# A nanobody against a bacterial cysteine methyltransferase

The target, a bacterial cysteine methyltransferase: MSFFKEVYRVVKKIPKGKVLSYGQVAAMLGNPRAARQVGWALNGLQKSEKGMTETPWWRVVNKVGYLSIRGDDPTVKFLQRELLEKEGIKVSEEMVVDMDVYGWRQ

The starting nanobody, numbered sequentially along the chain: QVQLQESGGGLVQAGGSLRLSCAGSGRLFGFNNFAWFRQAPGKEREFVSSINWILELTVYRDSVKGRFTIARDNAANAVYLQMNSLKPEDTAVYYCAAFNFMGFFKYWGQGTQVTVSS

Predicted complex (target, then binder):
Amino acid sequence: MSFFKEVYRVVKKIPKGKVLSYGQVAAMLGNPRAARQVGWALNGLQKSEKGMTETPWWRVVNKVGYLSIRGDDPTVKFLQRELLEKEGIKVSEEMVVDMDVYGWRQ
Amino acid sequence: QVQLQESGGGLVQAGGSLRLSCAGSGRLFGFNNFAWFRQAPGKEREFVSSINWILELTVYRDSVKGRFTIARDNAANAVYLQMNSLKPEDTAVYYCAAFNFMGFFKYWGQGTQVTVSS
């Protein structure tokens, strides 16, 4: 199974209302230094409608809880905030999620 | 090629309303995210609102929530921004933009001026 497919499998396990960091996803895959590559895999979901709807990419944030998904679409962080808030996750004015409250304990 | 054309700008008094339109030529249906941005003189371009067809979500910057409404008209191949309760701070050139689901194709209109007098 490719690294990207392994990332999607782990991300699909994140429960509604919880988040993980990129580093936590990487650690779950046995590659704790691969946080950047996790980000690349999540950016790859934008290549298909099915990927964008079936994998809860919005539940992954950086280690301090900041909404940091990158790409050429400058609106993605606002979309991520709306998706998180619809799940009952509070997002601060600085675009930060409280990892102590919403972090998923694996 | 996709070409975007904004219309509906103009001069309006504070408290007034304007409706901006963004009409597309070409393959507008291949894009899943449309947005309005604005840029005032001496300031950076800022996000105003977006609509995503795949996720069926609308998004607004906080300062325009409750005053602005973004909508799509599939029959007209257009996206609209209804702007109510306008304030002088809303004065800017408003730009329509389209992004596909891959994030590689981004197209911008030429902009339409909105001026809100006190």

All structures and binding outcomes here come from computation, and none has been measured.

## The CDR2 and CDR3 loops

Problem: In round 1, what does the replacement L55P do in the binder's CDR2?

Solution: The modelled interface deteriorates sharply. L55 rests against target L79, whereas the proline variant has no reliable docked arrangement. Proline shortens the side chain and constrains the backbone, and either could disturb the loop.

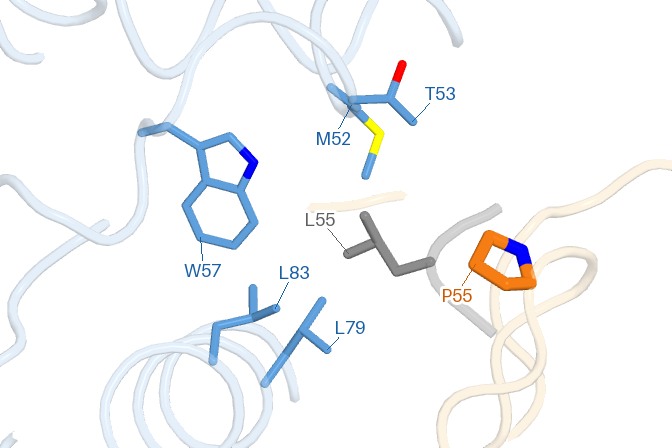
L55P laid onto the parent's pose near target M52, W57, L79 and L83, with the old side chain gray, the new one orange and target residues blue. Only one of the repeated predictions is pictured each time, with dashes for its possible hydrogen bonds; the text follows the consensus of the predictions, so the two can differ.

Problem: Round 2 pairs I54L in CDR2 with F99N in CDR3. How does the binder fare?

Solution: Predicted binding is weaker. In the parent sequence, I54 lies against target E49, and F99 covers target D73 and P74. The variant cannot be placed with confidence. Losing the aromatic ring seems the more drastic change, but either replacement could be responsible.

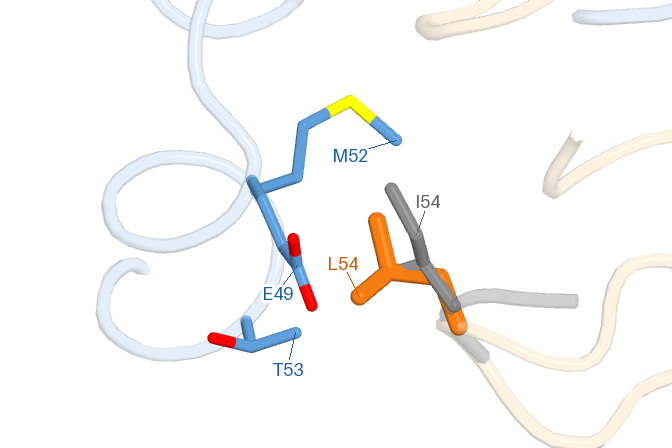
I54L with target E49, M52 and T53.

Problem: What follows from G103R in CDR3 in round 3?

Solution: It is predicted to be tolerated, with no real gain. Glycine grazes target D72, and arginine only brushes D72 and D73, forming no salt bridge. Binder L55 and F104 pick up target M52 and D72 respectively, to little effect. The parent sequence stays.

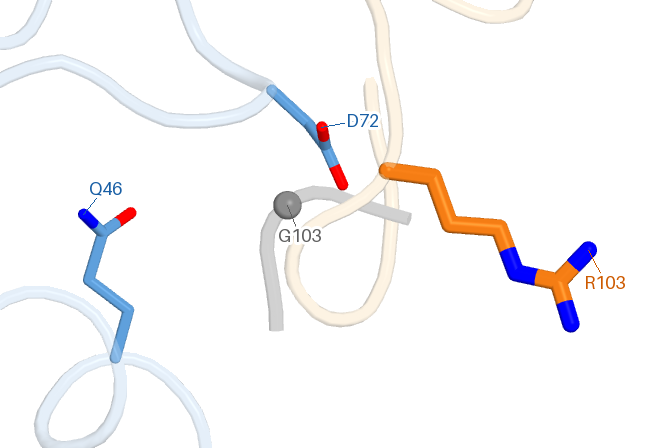
G103R with target Q46 and D72.

Problem: Round 4 combines A35Q in CDR1 with F99I. What is the result?

Solution: The pair is computed to be highly unfavorable, and no dependable complex emerges. Binder A35 lies just within reach of target T75, so glutamine may be too long there. Isoleucine may also fail to replace the flat ring of F99 over target D73 and P74.

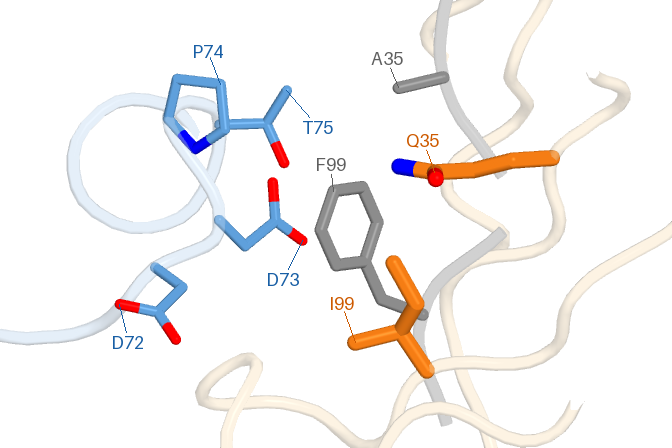
A35Q/F99I with target D72, D73, P74 and T75.

## Around binder positions 57 and 101

Problem: Round 5 makes the replacement L57S in CDR2. What happens?

Solution: It is expected to hurt badly. Binder L57 nestles against L79, L83 and K86 on a target helix, while the serine variant finds no convincing pose. A small hydroxyl side chain probably cannot cover this largely nonpolar patch.

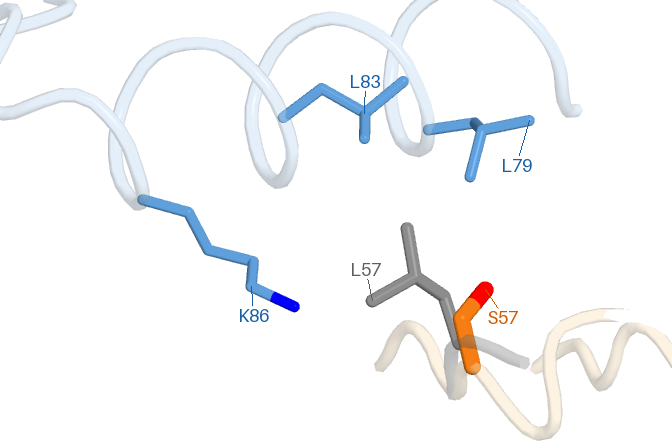
L57S laid onto the parent's pose, with target L79, L83 and K86.

Problem: How does F101E in CDR3 affect the complex in round 6?

Solution: Predicted binding is much weaker. Binder F101 leans on target M52, and with glutamate the docking becomes uncertain. A plausible cause is the cost of putting a negative charge against methionine, near the target's acidic E49.

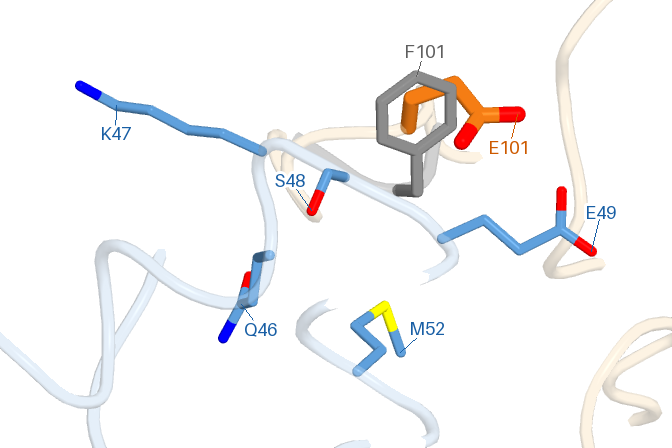
F101E laid onto the parent's pose, with target Q46, K47, E49 and M52.

Problem: What about the neighboring CDR3 replacements F101L/M102F in round 7?

Solution: The modelled interface is about as good as before. L101 keeps the contact with target M52. Where M102 only skims target Q46, F102 settles against Q46, W57 and V76. The contacts do not explain why this added coverage brings no gain, and the parent sequence is retained.

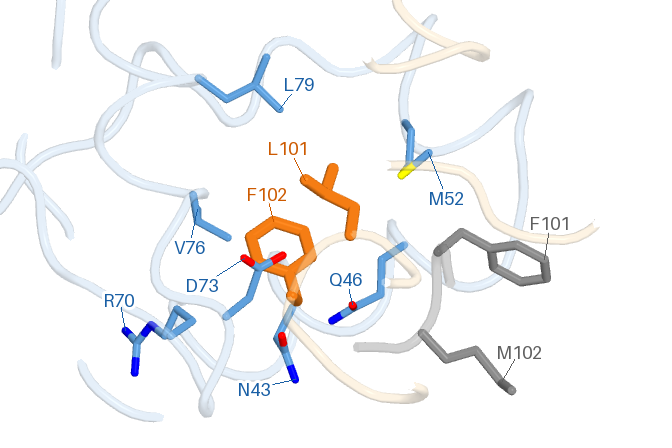
F101L/M102F, with the old binder laid onto the new pose, near target Q46, M52, V76 and L79.

Problem: In round 8, what comes of L57W/V59L in CDR2?

Solution: The pair is predicted to be severely damaging. Binder L57 and V59 share a target helix, with valine touching F78, L79 and E82. The enlarged variant has no trustworthy pose. Crowding is a reasonable guess, though we cannot assign it to one side chain.

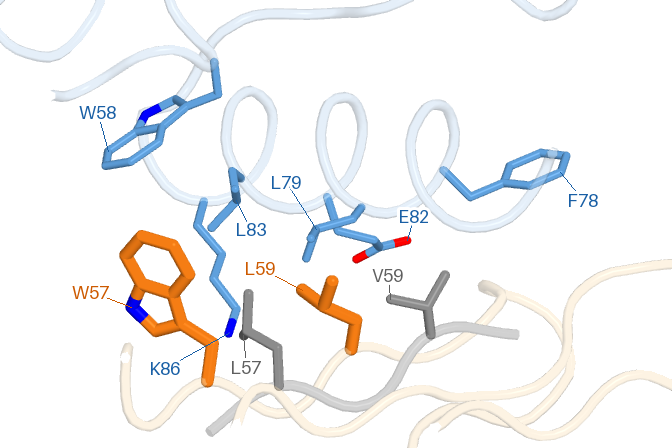
L57W/V59L with target F78, L79, E82, L83 and K86.

## Binder position 55

Problem: Round 9 tries L55F. What does an aromatic ring do here?

Solution: The modelled interface improves, and this variant becomes the parent sequence. Leucine meets only target L79, but phenylalanine reaches M52, W57, W58, L79 and L83. The ring appears to fill a hydrophobic hollow that leucine leaves partly empty. Binder M102 and F104 also gain contact with target Q46 and K47 respectively. The improvement comes even though binder L57 loses target L79 and binder D62 approaches the like-charged target E93.

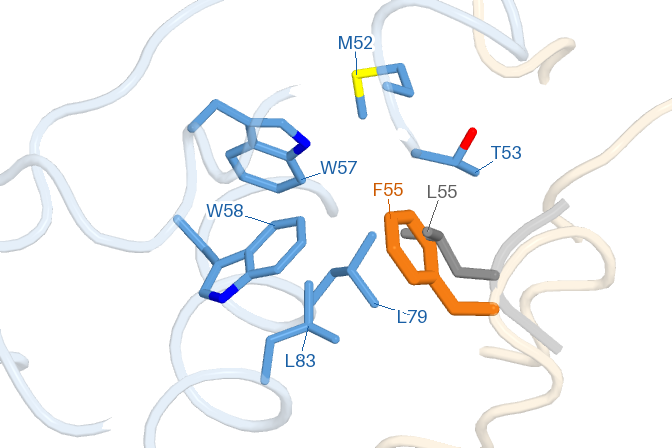
L55F with target M52, W57, W58, L79 and L83.

Problem: What is the effect of F55N in round 10?

Solution: Predicted binding becomes far weaker. The ring's contacts with the target's methionine, tryptophans and leucines give way to an unresolved pose. Asparagine is small and polar, and these surroundings probably offer its amide too few hydrogen-bond partners.

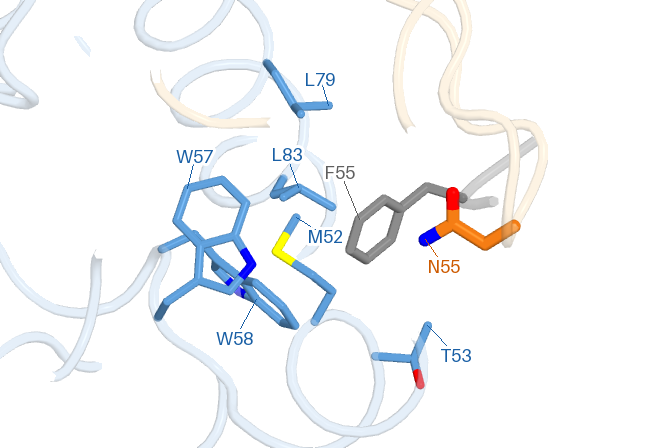
F55N with target M52, W57, W58, L79 and L83.

Problem: Round 11 joins F55I to F104L in CDR3. How do they compare with the parent sequence?

Solution: Together they are computed to be unfavorable. I55 keeps target L79 and L83 but loses M52, W57 and W58, while L104 gives up the hold of F104 on target K47. Binder L57 and V59 gain target L79, without making up the difference. This fits a need for reach at position 55, although F104L may contribute.

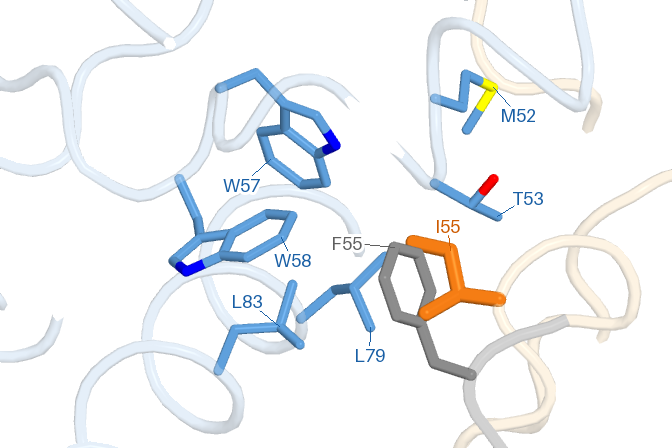
F55I with target M52, W57, W58, L79 and L83.

## The loops facing target M52 and the T75 helix

Problem: What do F99Y/F101T do to CDR3 in round 12?

Solution: The pair is predicted to be advantageous, and both replacements enter the parent sequence. Position 99 shifts from target D73 and P74 to T75, while T101 still touches target M52, so that contact needs no ring. Binder F47, V59 and R61 gain target P74, L79 and F78 respectively. Meanwhile, binder N33 loses its hydrogen bonds to target D73 and T75, and binder F104 leaves target K47. The nanobody seems to settle differently, and neither replacement can take sole credit.

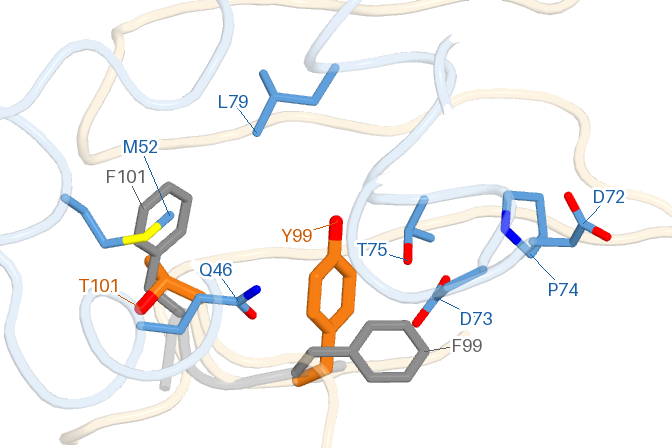
F99Y/F101T with target M52, D73, P74 and T75.

Problem: Round 13 introduces N52F in CDR2. How does it turn out?

Solution: The modelled interface deteriorates. Binder N52 hardly meets target L79, whereas F52 presses against T75 and L79. Binder I54 gains target T53, but binder R61 loses target F78, and binder K65 nears the similarly positive target R81. The ring may nudge the framework into a poorer position.

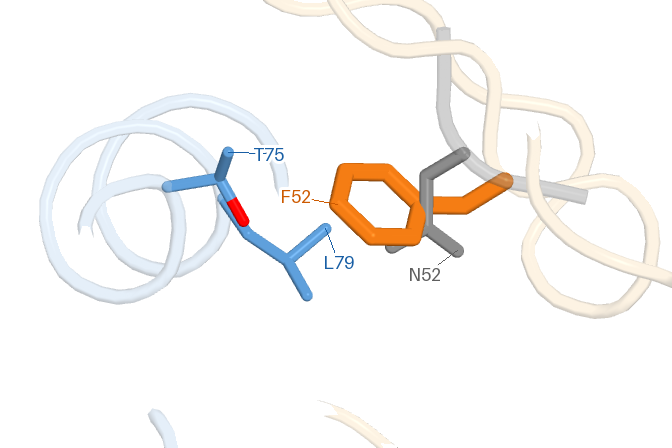
N52F with target T75 and L79.

Problem: In round 14, where does L57W/T58Y in CDR2 lead?

Solution: It is expected to hurt considerably. Binder L57 now lies against target E82, L83 and K86, with T58 at the fringe of E82. With both rings present, no credible pose is found. Tryptophan at 57 again accompanies a large loss, though again with a second replacement.

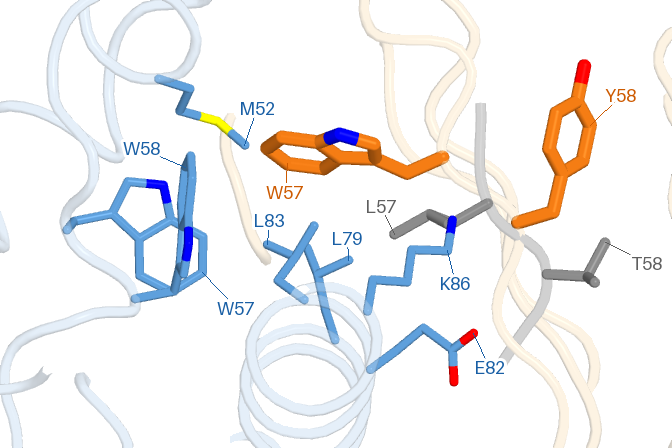
L57W/T58Y with target L79, E82, L83 and K86.

Problem: Round 15 couples N32R in CDR1 with Y99H. What is the net effect?

Solution: The combination is computed to be strongly unfavorable. Binder N32 has no lasting contact, while R32 forms a salt bridge with target E49. Binder K65 forms another with target E82, and binder F104 and F105 reach target D72 and P74. However, H99 loses the tyrosine's contact with target T75, and binder F47 and R61 let go of target P74 and F78. The new contacts apparently cannot repay the lost packing, though the two replacements remain entangled.

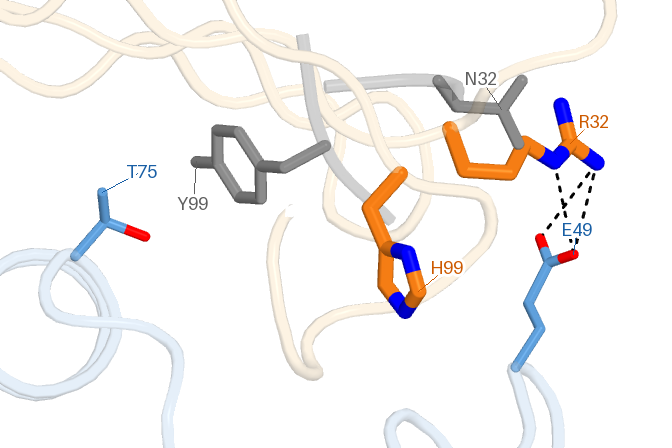
N32R/Y99H with target E49 and T75.

Problem: How does the binder respond to L57Y/V59S in round 16?

Solution: Predicted binding is far weaker, and the binder's placement becomes unreliable. Tyrosine adds bulk where L57 meets target E82, L83 and K86, and serine removes the nonpolar surface that V59 offers target F78 and L79. Either could spoil the fit along this helix.

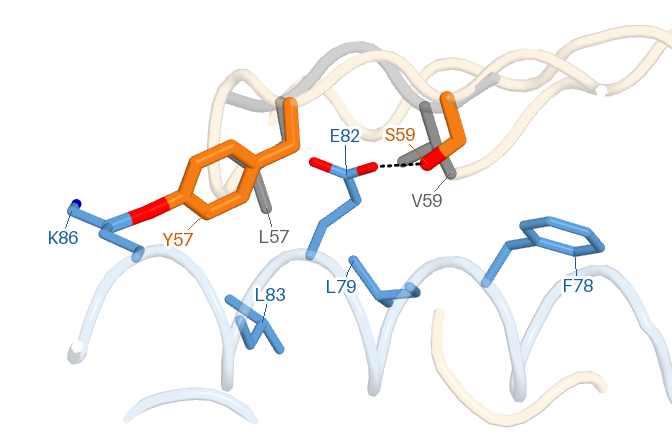
L57Y/V59S with target F78, L79, E82, L83 and K86.

Problem: Round 17 places T101L/M102F in CDR3. What happens?

Solution: The modelled interface improves, and both replacements are kept. L101 holds target M52 and adds L79. M102 touches target Q46, but F102 spreads across N43, Q46, M52, W57, I69, R70 and V76, preserving the backbone hydrogen bond to R70. Binder K65 gains a salt bridge to target E82 and binder K106 meets target T75, while binder F55 loses target M52. The same L101 and F102 are neutral in round 7, so their value may depend on F55 and Y99, or on having threonine to replace.

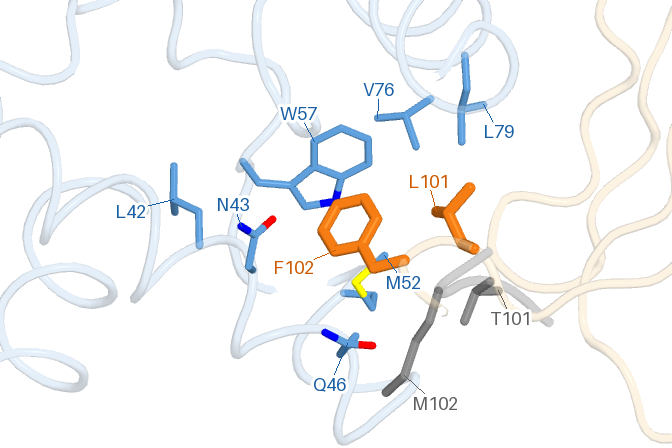
T101L/M102F with target N43, Q46, M52, W57, V76 and L79.

## The whole interface

The best design carries L55F/F99Y/F101L/M102F. Its interface is modelled with confidence, and its predicted binding is much stronger than that of the starting nanobody.

Its sequence: QVQLQESGGGLVQAGGSLRLSCAGSGRLFGFNNFAWFRQAPGKEREFVSSINWIFELTVYRDSVKGRFTIARDNAANAVYLQMNSLKPEDTAVYYCAAYNLFGFFKYWGQGTQVTVSS

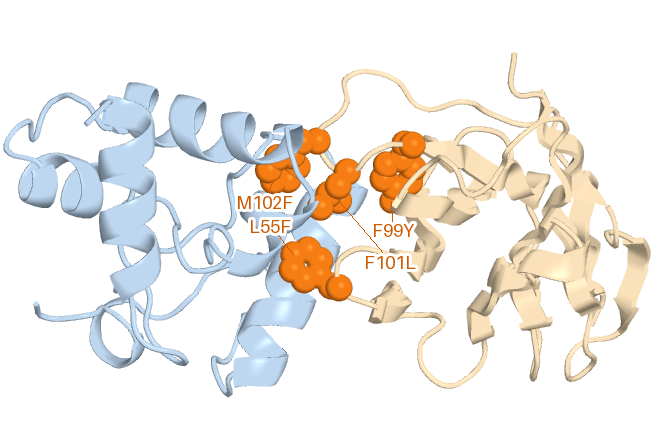
The final complex, with the target pale blue, the binder pale orange and side chains that differ from the start as orange spheres.

The predictions favor a binder that covers the target's nonpolar surface around M52, W57, W58, L79 and L83. The clearest preference is for phenylalanine at binder position 55. In CDR3, they favor the combination of Y99 against target T75, an uncharged residue such as leucine at 101, and F102 reaching toward target W57 and V76.

Along the target helix from F78 to K86, the predictions favor keeping the modest aliphatic side chains of binder L57 and V59. Framework F37 and F47 cover target P74 and T75, and binder D62, K65 and K106 pair with target R81, E82 and D73, although none of these binder positions is tested directly.

The predictions argue against proline or asparagine at binder position 55, serine at 57, glutamate at 101 and phenylalanine at 52. Large rings at 57, and asparagine, isoleucine or histidine at 99, also look risky, though they appear only in paired replacements. Overall, the predictions favor well-fitted hydrophobic packing over added charge or bulk alone.